Scientist: The target is a CENP-V/GFA domain-containing protein from Mastigocoleus testarum BC008: MRQKLTGGCLCKSIRYEVDEVFDSGYCHCSMCRKLSGAPVLVWGVVKAPYFRLVKGTPTEYASSENGIRGFCPTCGSQLFYRNKVSDDIEINLGTLDNPELVEPKVHVFTDNQLSWFQLSDSLPRYQDNVIPDPEYRSGNSQ

The starting binder is a nanobody, numbered sequentially along its chain: EVQLVESGGGLVQAGGSLRLSCVASGITLSGNSVAWYRQPPGNERDWVATIFLDSTSYADSVKGRFTVSRDNAKNTLYLQMNSLEPEDTATYYCWDSRNRIWGQGTLVTVSS

This is the structural model for those sequences.
């Protein structure tokens, strides 16, 4: 039985549950940086049937032609990214109640990585979001 | 132009039922996260129910009594309210999170 994960916004007006995070990583792209105010955003991919809102309704922002970002209108917490043509939802792992239950597996968009922000892990690094595995699907974050 | 219009409110005795409608024009509700909120007299606006993707969620105070649904062909959001209580008295608002717009509201008064 898969372990249920819980999370939400800072003010707790929006709460969610997730049954499984099947992929995760660091996004260094400029959009993630500007939306979060942090040097990097850490995301986890969830299939839509495994994601449930249990309280409240996020406000949505169309950040690109197909990309939609959900956030709390009360406190501003950035909760997820979704692509209109995908069943995948990318949650911001920092909004999990127990974020240490999910470890990032890759770095993407490292061509936008800030020079003063260095991580010493040995994870794979990609200059853009090019993932050769045909079973991996991530929405275009730019 | 672009608007959400609620209807179906009115005066009802405790234990009764009402069905609220929210008709969208100038925008399409299909695929959007849409919700019902309510504002009791003299109080803040409270969340009631949400449709997000293929799932629905409800505030604890209305679970089992209220049902939210959407008819994409009519571009309409519904709230079926059963077993109404005086505490359900409020102005009910429809919200479209994608376009960030509210309806004008429809008043529900539940008498004891």
């Amino acid at each position: 039985m898969r372990q249920k994960l819980t999370g939400g916004c800072l003010c707790k007006s929006i709460r969610y549950e997730v049954d499984e995070v099947f992929d995760s990583g660091y996004c260094h792209c400029s959009m993630c940086r500007k939306l979060s105010g942090a040097p990097v955003l850490v995301w986890g991919v969830v299939k839509a049937p495994y994601f449930r809102l249990v309280k409240g309704t996020p406000t949505e922002y169309a950040s690109s032609e197909n990309g939609i970002r959900g956030f709390c209108p009360t406190c501003g917490s950035q909760l997820f990214y979704r692509n209109k043509v995908s069943d995948d939802i990318e949650i911001n792992l920092g909004t999990l109640d127990n974020p240490e239950l999910v470890e990032p597996k890759v770095h993407v968009f490292t061509d936008n990585q800030l020079s003063w922000f260095q991580l010493s892990d040995s994870l794979p690094r990609y200059q853009d979001n090019v993932i050769p595995d045909p079973e991996y699907r991530s929405g275009n974050s730019q | 132009e672009v608007q959400l219009v609620e209807s179906g409110g009115g005066l009802v005795q405790a234990g009764g039922s009402l069905r609220l409608s929210c008709v969208a024009s100038g925008i399409t509700l299909s695929g959007n996260s849409v919700a019902w909120y309510r504002q009791p007299p003299g109080n803040e606006r409270d969340w009631v129910a949400t449709i997000f993707l293929d799932s629905t969620s409800y505030a604890d105070s209305v679970k089992g009594r209220f049902t939210v649904s959407r008819d994409n062909a009519k571009n309409t959001l519904y709230l079926q309210m059963n077993s109404l209580e005086p505490e359900d008295t409020a102005t009910y608002y429809c919200w479209d999170s994608r376009n960030r717009i509210w309806g004008q509201g429809t008043l529900v008064t539940v008498s004891s």

Colleague: Every structure and outcome here is a computed prediction, not a laboratory measurement.

Scientist: How is binding affected by the binder mutations Gly31Asn, Phe52Ile and Arg100Leu?

Colleague: Negatively, by prediction, and no reliable pose emerges. Phe52, in CDR2, normally nestles against target Phe51, Leu53, Phe80 and Ile89, while Arg100, in CDR3, hydrogen-bonds to target Glu60's backbone. Losing either the ring or that bond could matter.

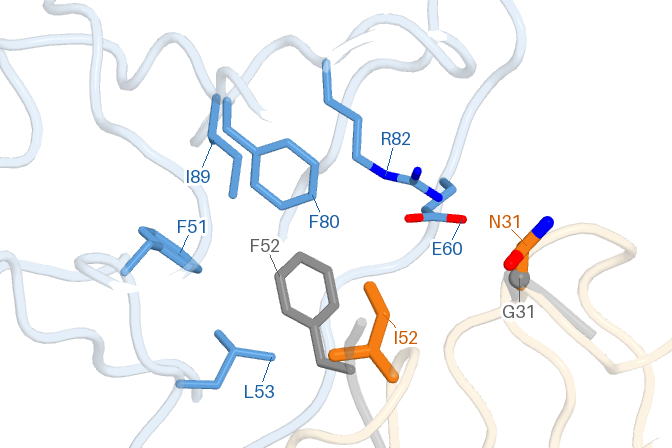
Phe52Ile and Gly31Asn overlaid on the earlier pose near target Phe51, Phe80 and Arg82, with old side chains gray, new ones orange and target residues blue. Each close-up shows one of several predicted models, with close polar atoms joined by dashes; the description keeps to bonds found in a majority of the models.

Scientist: Say what Thr50Asn with Ser57Gly does to the interaction.

Colleague: It is predicted to loosen it, leaving the placement uncertain. Thr50, in CDR2, both packs against and hydrogen-bonds to target Thr57, a fit asparagine may not reproduce. Glycine could also make the loop floppier.

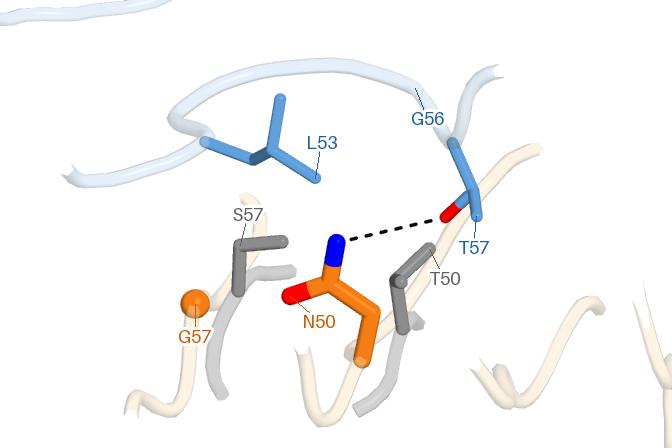
Thr50Asn and Ser57Gly beside target Leu53 and Thr57.

Scientist: Suppose Ala35His, Thr50Trp and Ser57Trp were introduced. What would happen?

Colleague: Binding would probably weaken, and no convincing complex forms. Binder Ala35 and Thr50 both sit against target Thr57, so large rings may crowd it.

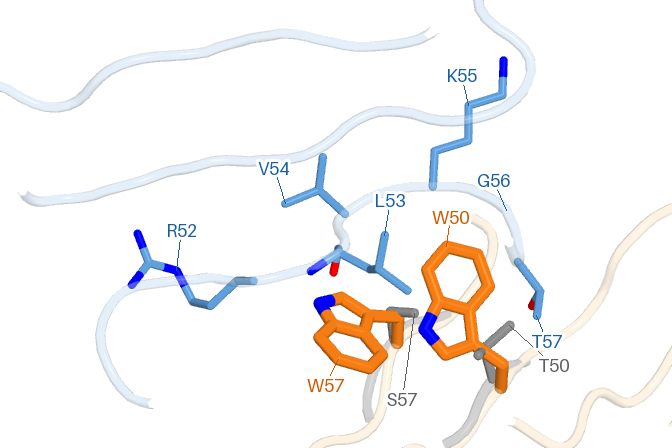
Thr50Trp and Ser57Trp overlaid on the earlier pose, along target Arg52 to Thr57.

Scientist: Is binding diminished with Phe52Val and Arg98Tyr?

Colleague: Yes, predicted binding is diminished, and the pose becomes unreliable. Tyrosine removes a positive charge near target Lys84, which ought to help, but valine may be too small for Phe52's hydrophobic patch. The starting design remains the best so far.

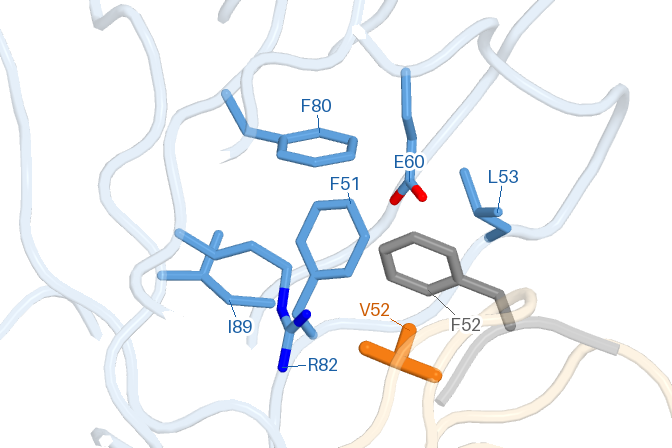
Phe52Val facing target Phe51, Leu53, Phe80 and Ile89.

Scientist: What consequence does Ser97Ala have?

Colleague: Predicted binding becomes stronger, making this the best design so far. This CDR3 position keeps its backbone-to-backbone hydrogen bond with target Glu60, so the hydroxyl seems unnecessary. Binder Ser33, in CDR1, gains a hydrogen bond to the same glutamate, perhaps because the loops settle differently.

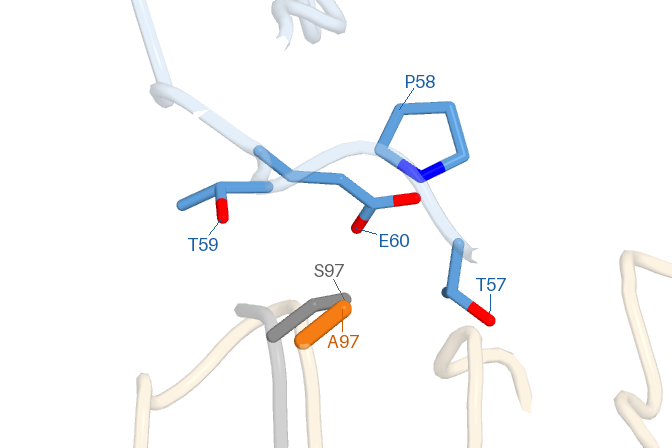
Ser97Ala beside target Thr59 and Glu60.

Scientist: Does binding get worse or better on adding Gly31Asp, Leu53Met and Ser57Asn?

Colleague: Better, most likely, and all three carry forward. Binder Leu53 only grazes the target, whereas flexible methionine settles against target Ala48, Arg82, Asp87 and Ile89. Asp31 gains a backbone hydrogen bond to target Arg82. Asn57 keeps serine's bond to target Leu53's backbone and adds packing. This candidate cannot apportion the credit.

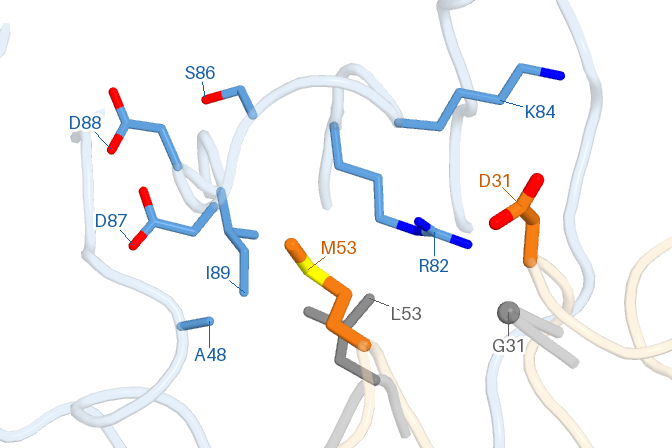
Leu53Met and Gly31Asp near target Ala48, Arg82, Asp87 and Ile89.

Scientist: How is binding affected by Ser33Tyr?

Colleague: Very negatively, the prediction says, with no trustworthy pose. Serine's small hydroxyl bonds to target Glu60. Tyrosine has a hydroxyl too, but its ring probably cannot fit there.

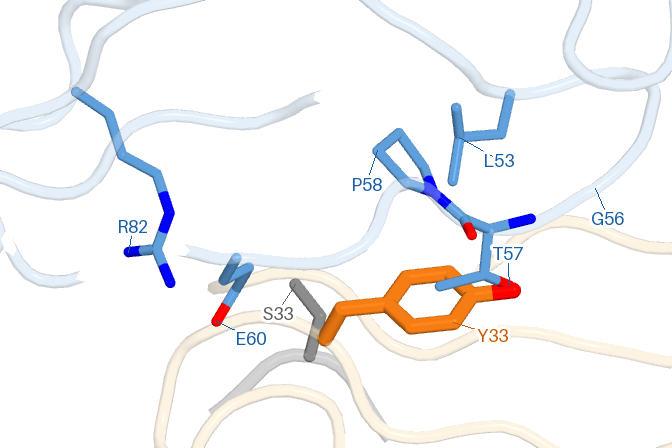
Ser33Tyr overlaid on the earlier pose near target Pro58 and Glu60.

Scientist: Say what Ser33Leu, Met53Val and Ala97Ser do together.

Colleague: They loosen the modelled interaction greatly, and the placement becomes doubtful. Leucine's side chain cannot hydrogen-bond to target Glu60, valine lacks methionine's reach, and Ser97 undoes an earlier gain. Each could contribute.

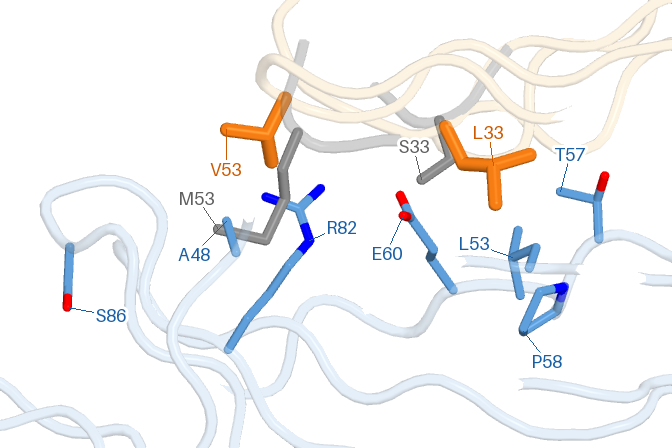
Met53Val and Ser33Leu overlaid on the earlier pose near target Ala48, Glu60 and Arg82.

Scientist: Suppose Asn57Ser were introduced alone. What would happen?

Colleague: Probably little change at all, and Asn57 stays. Both residues pack against target Leu53 and hydrogen-bond to its backbone. That suggests the earlier triple gain owes more to Asp31, Met53 or both.

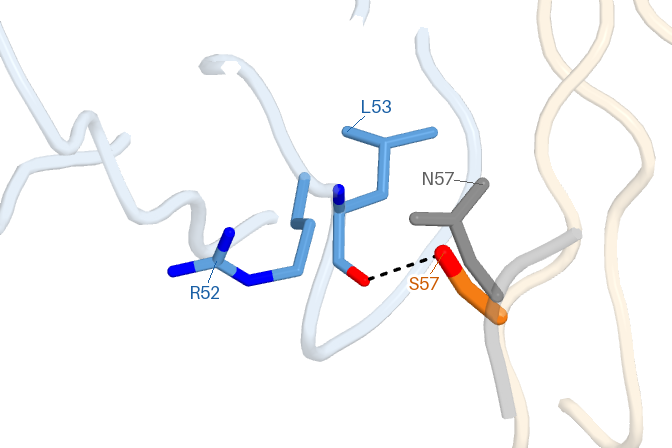
Asn57Ser beside target Arg52 and Leu53.

Scientist: Is binding diminished with Ala35Asp and Asn57Pro?

Colleague: Yes, sharply in the prediction, which finds no dependable pose. Aspartate may bury a charge where alanine meets target Thr57, and proline cannot donate a hydrogen bond to target Leu53's backbone.

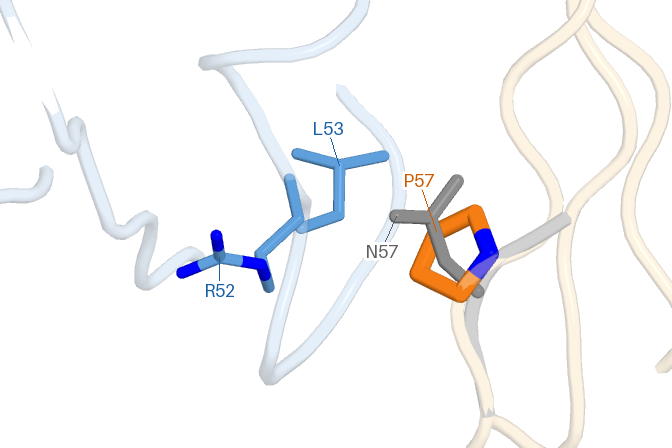
Asn57Pro overlaid on the earlier pose beside target Arg52 and Leu53.

Scientist: What consequence do Asp31Phe, Met53Leu and Arg100Asp have?

Colleague: Predicted binding becomes much weaker, with no clear docking arrangement. Position 31 loses its negative charge near target Arg82, and position 53 reverts to a residue that made little contact. Short, acidic Asp100 also seems a poor substitute for arginine, which lies against target Thr59 and Phe71 and bonds to target Glu60's backbone.

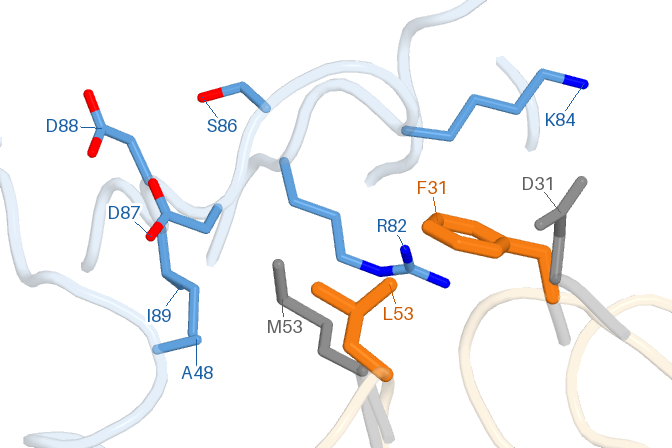
Met53Leu and Asp31Phe overlaid on the earlier pose near target Arg82, Lys84 and Ile89.

Scientist: Does binding get worse or better with Ser33His and Ala97Lys?

Colleague: Much worse, most likely, and the complex is poorly defined. Both new residues could in principle pair with target Glu60, but they replace small ones already touching it, so crowding may outweigh any attraction.

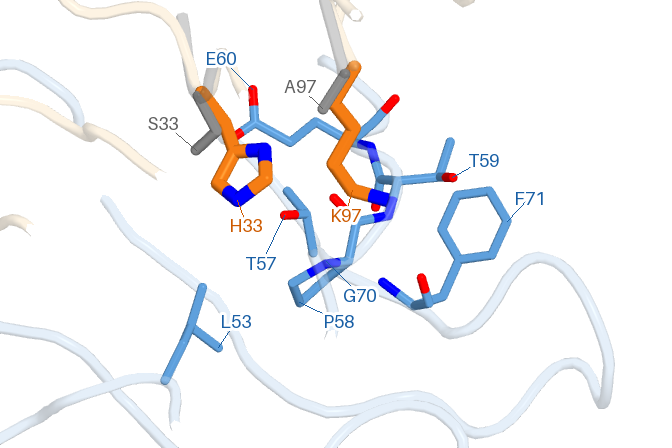
Ala97Lys and Ser33His overlaid on the earlier pose around target Thr59 and Glu60.

Scientist: How is binding affected by Ser33Gln?

Colleague: Very negatively, by prediction, without a credible pose. Glutamine can donate hydrogen bonds, so polarity alone seems insufficient beside target Glu60. Every replacement tried here is larger than serine, which points to limited room.

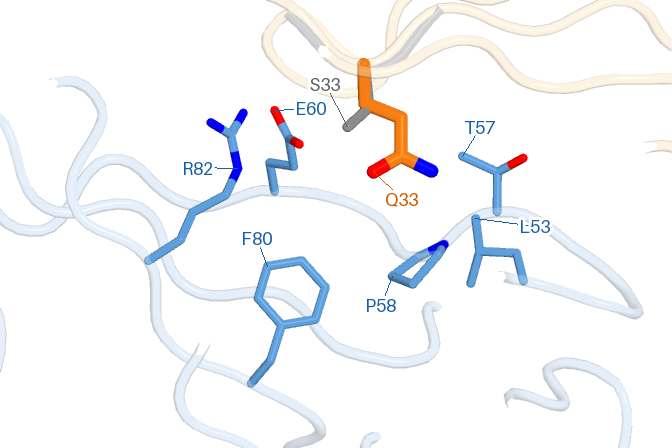
Ser33Gln overlaid on the earlier pose near target Pro58 and Glu60.

Scientist: Say what Asn32Phe with Ser55Asn does to the interaction.

Colleague: It tightens the modelled interaction, and both join the best design so far. In CDR1, Asn32 only brushes target Glu60, while phenylalanine finds nonpolar partners in target Ala62 and Ile68. In CDR2, Asn55 reaches target Ala48's backbone with a hydrogen bond. Together these apparently outweigh losing Ala35's packing against target Thr57 and Arg100's bond to target Glu60.

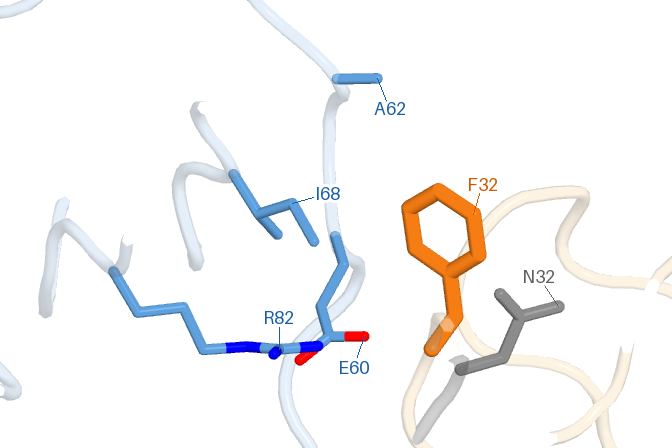
Asn32Phe near target Glu60, Ala62 and Ile68.

Scientist: Suppose Asp54Gly and Arg100Gln were introduced. What would happen?

Colleague: Binding would likely improve, and both carry forward. Gln100 keeps arginine's packing against target Thr59 and adds a hydrogen bond to it, as an amide suits a hydroxyl. Binder position 54 has no consistent target contact either way, so contacts cannot explain any part it plays.

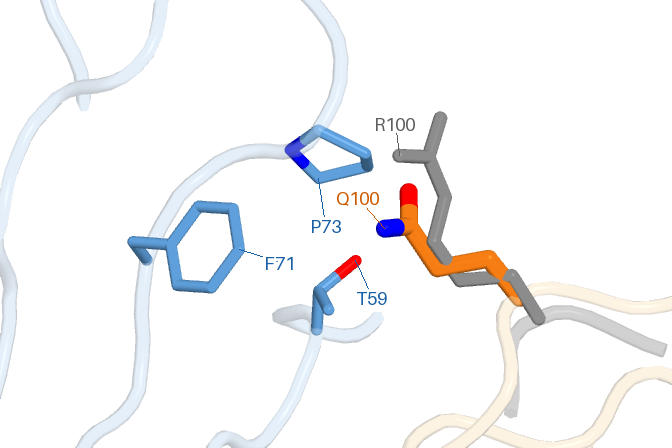
Arg100Gln near target Thr59, Phe71 and Pro73.

Scientist: Is binding diminished with Ala35Leu, Thr50Arg and Met53Asn?

Colleague: Yes, predicted binding drops steeply, and no pose is convincing. Long, charged arginine may not fit where Thr50 meets target Leu53 and Thr57, and Leu35 adds bulk nearby. Short, polar asparagine probably cannot replace Met53's packing either.

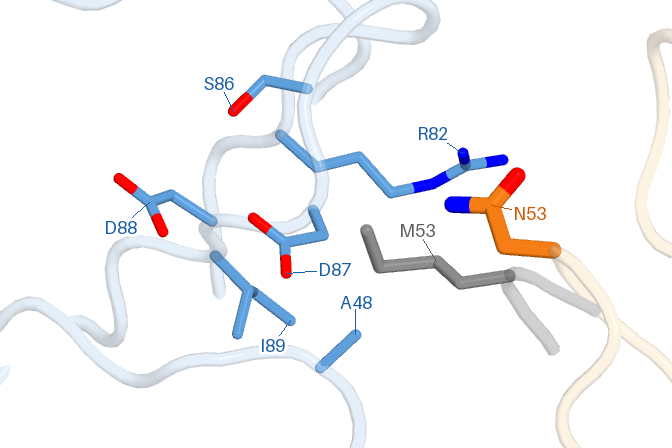
Met53Asn overlaid on the earlier pose near target Ala48, Arg82 and Ile89.

Scientist: What consequence do Asp31Asn, Phe52Leu and Ala97Val have?

Colleague: Predicted binding becomes much weaker, though a pose survives. Asn31 loses aspartate's salt bridge with target Lys84 and its backbone bond to target Arg82. Leu52 still touches target Phe51 and Leu53 but no longer reaches Phe80, Arg82 or Ile89. Val97 keeps alanine's contacts and adds target Thr59, yet binder Trp95 loses its packing against target Thr57 and Pro58. The blame cannot be pinned on one mutation.

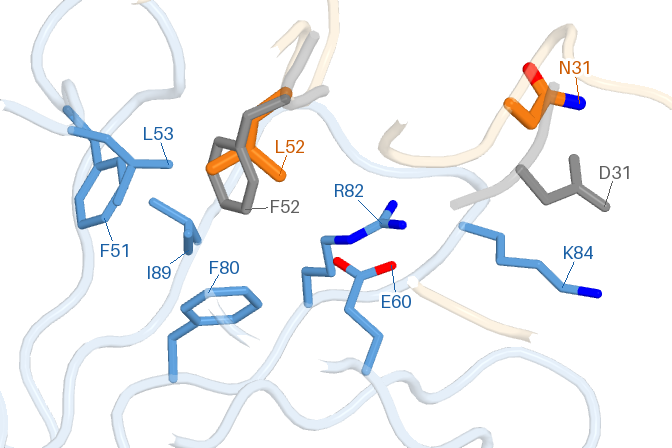
Phe52Leu and Asp31Asn near target Phe80, Arg82, Lys84 and Ile89.

Scientist: Which design comes out best overall?

Colleague: The one carrying Gly31Asp, Asn32Phe, Leu53Met, Asp54Gly, Ser55Asn, Ser57Asn, Ser97Ala and Arg100Gln. Its modelled interface is confident, and it is predicted to bind far better than the start.

Its sequence is: EVQLVESGGGLVQAGGSLRLSCVASGITLSDFSVAWYRQPPGNERDWVATIFMGNTNYADSVKGRFTVSRDNAKNTLYLQMNSLEPEDTATYYCWDARNQIWGQGTLVTVSS

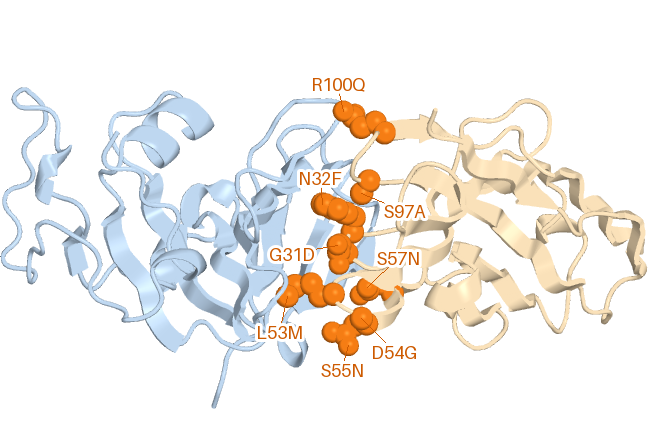
The whole final complex, with the target pale blue, the binder pale orange and side chains that differ from the start as orange spheres.

Scientist: What does this target want from a binder?

Colleague: The predictions favor an aromatic ring at binder position 52, covering target Phe51, Leu53, Phe80 and Ile89, with long, flexible Met53 beside it and Phe32 against target Ala62 and Ile68. Around target Glu60 they favor small residues, Ser33 for its hydroxyl and Ala97 for a close backbone pairing.

They also favor an acid at 31 near target Lys84, glutamine at 100 against target Thr59, and either serine or asparagine at 57. Thr50, Trp95 and framework Tyr37 and Trp47 hold the stretch around target Thr57.

Enlarging Ser33 is the clearest thing to avoid. Bulk or charge at 35 and 50, smaller side chains at 52 and 53, and proline at 57 also look unfavorable, though those appear only alongside other mutations.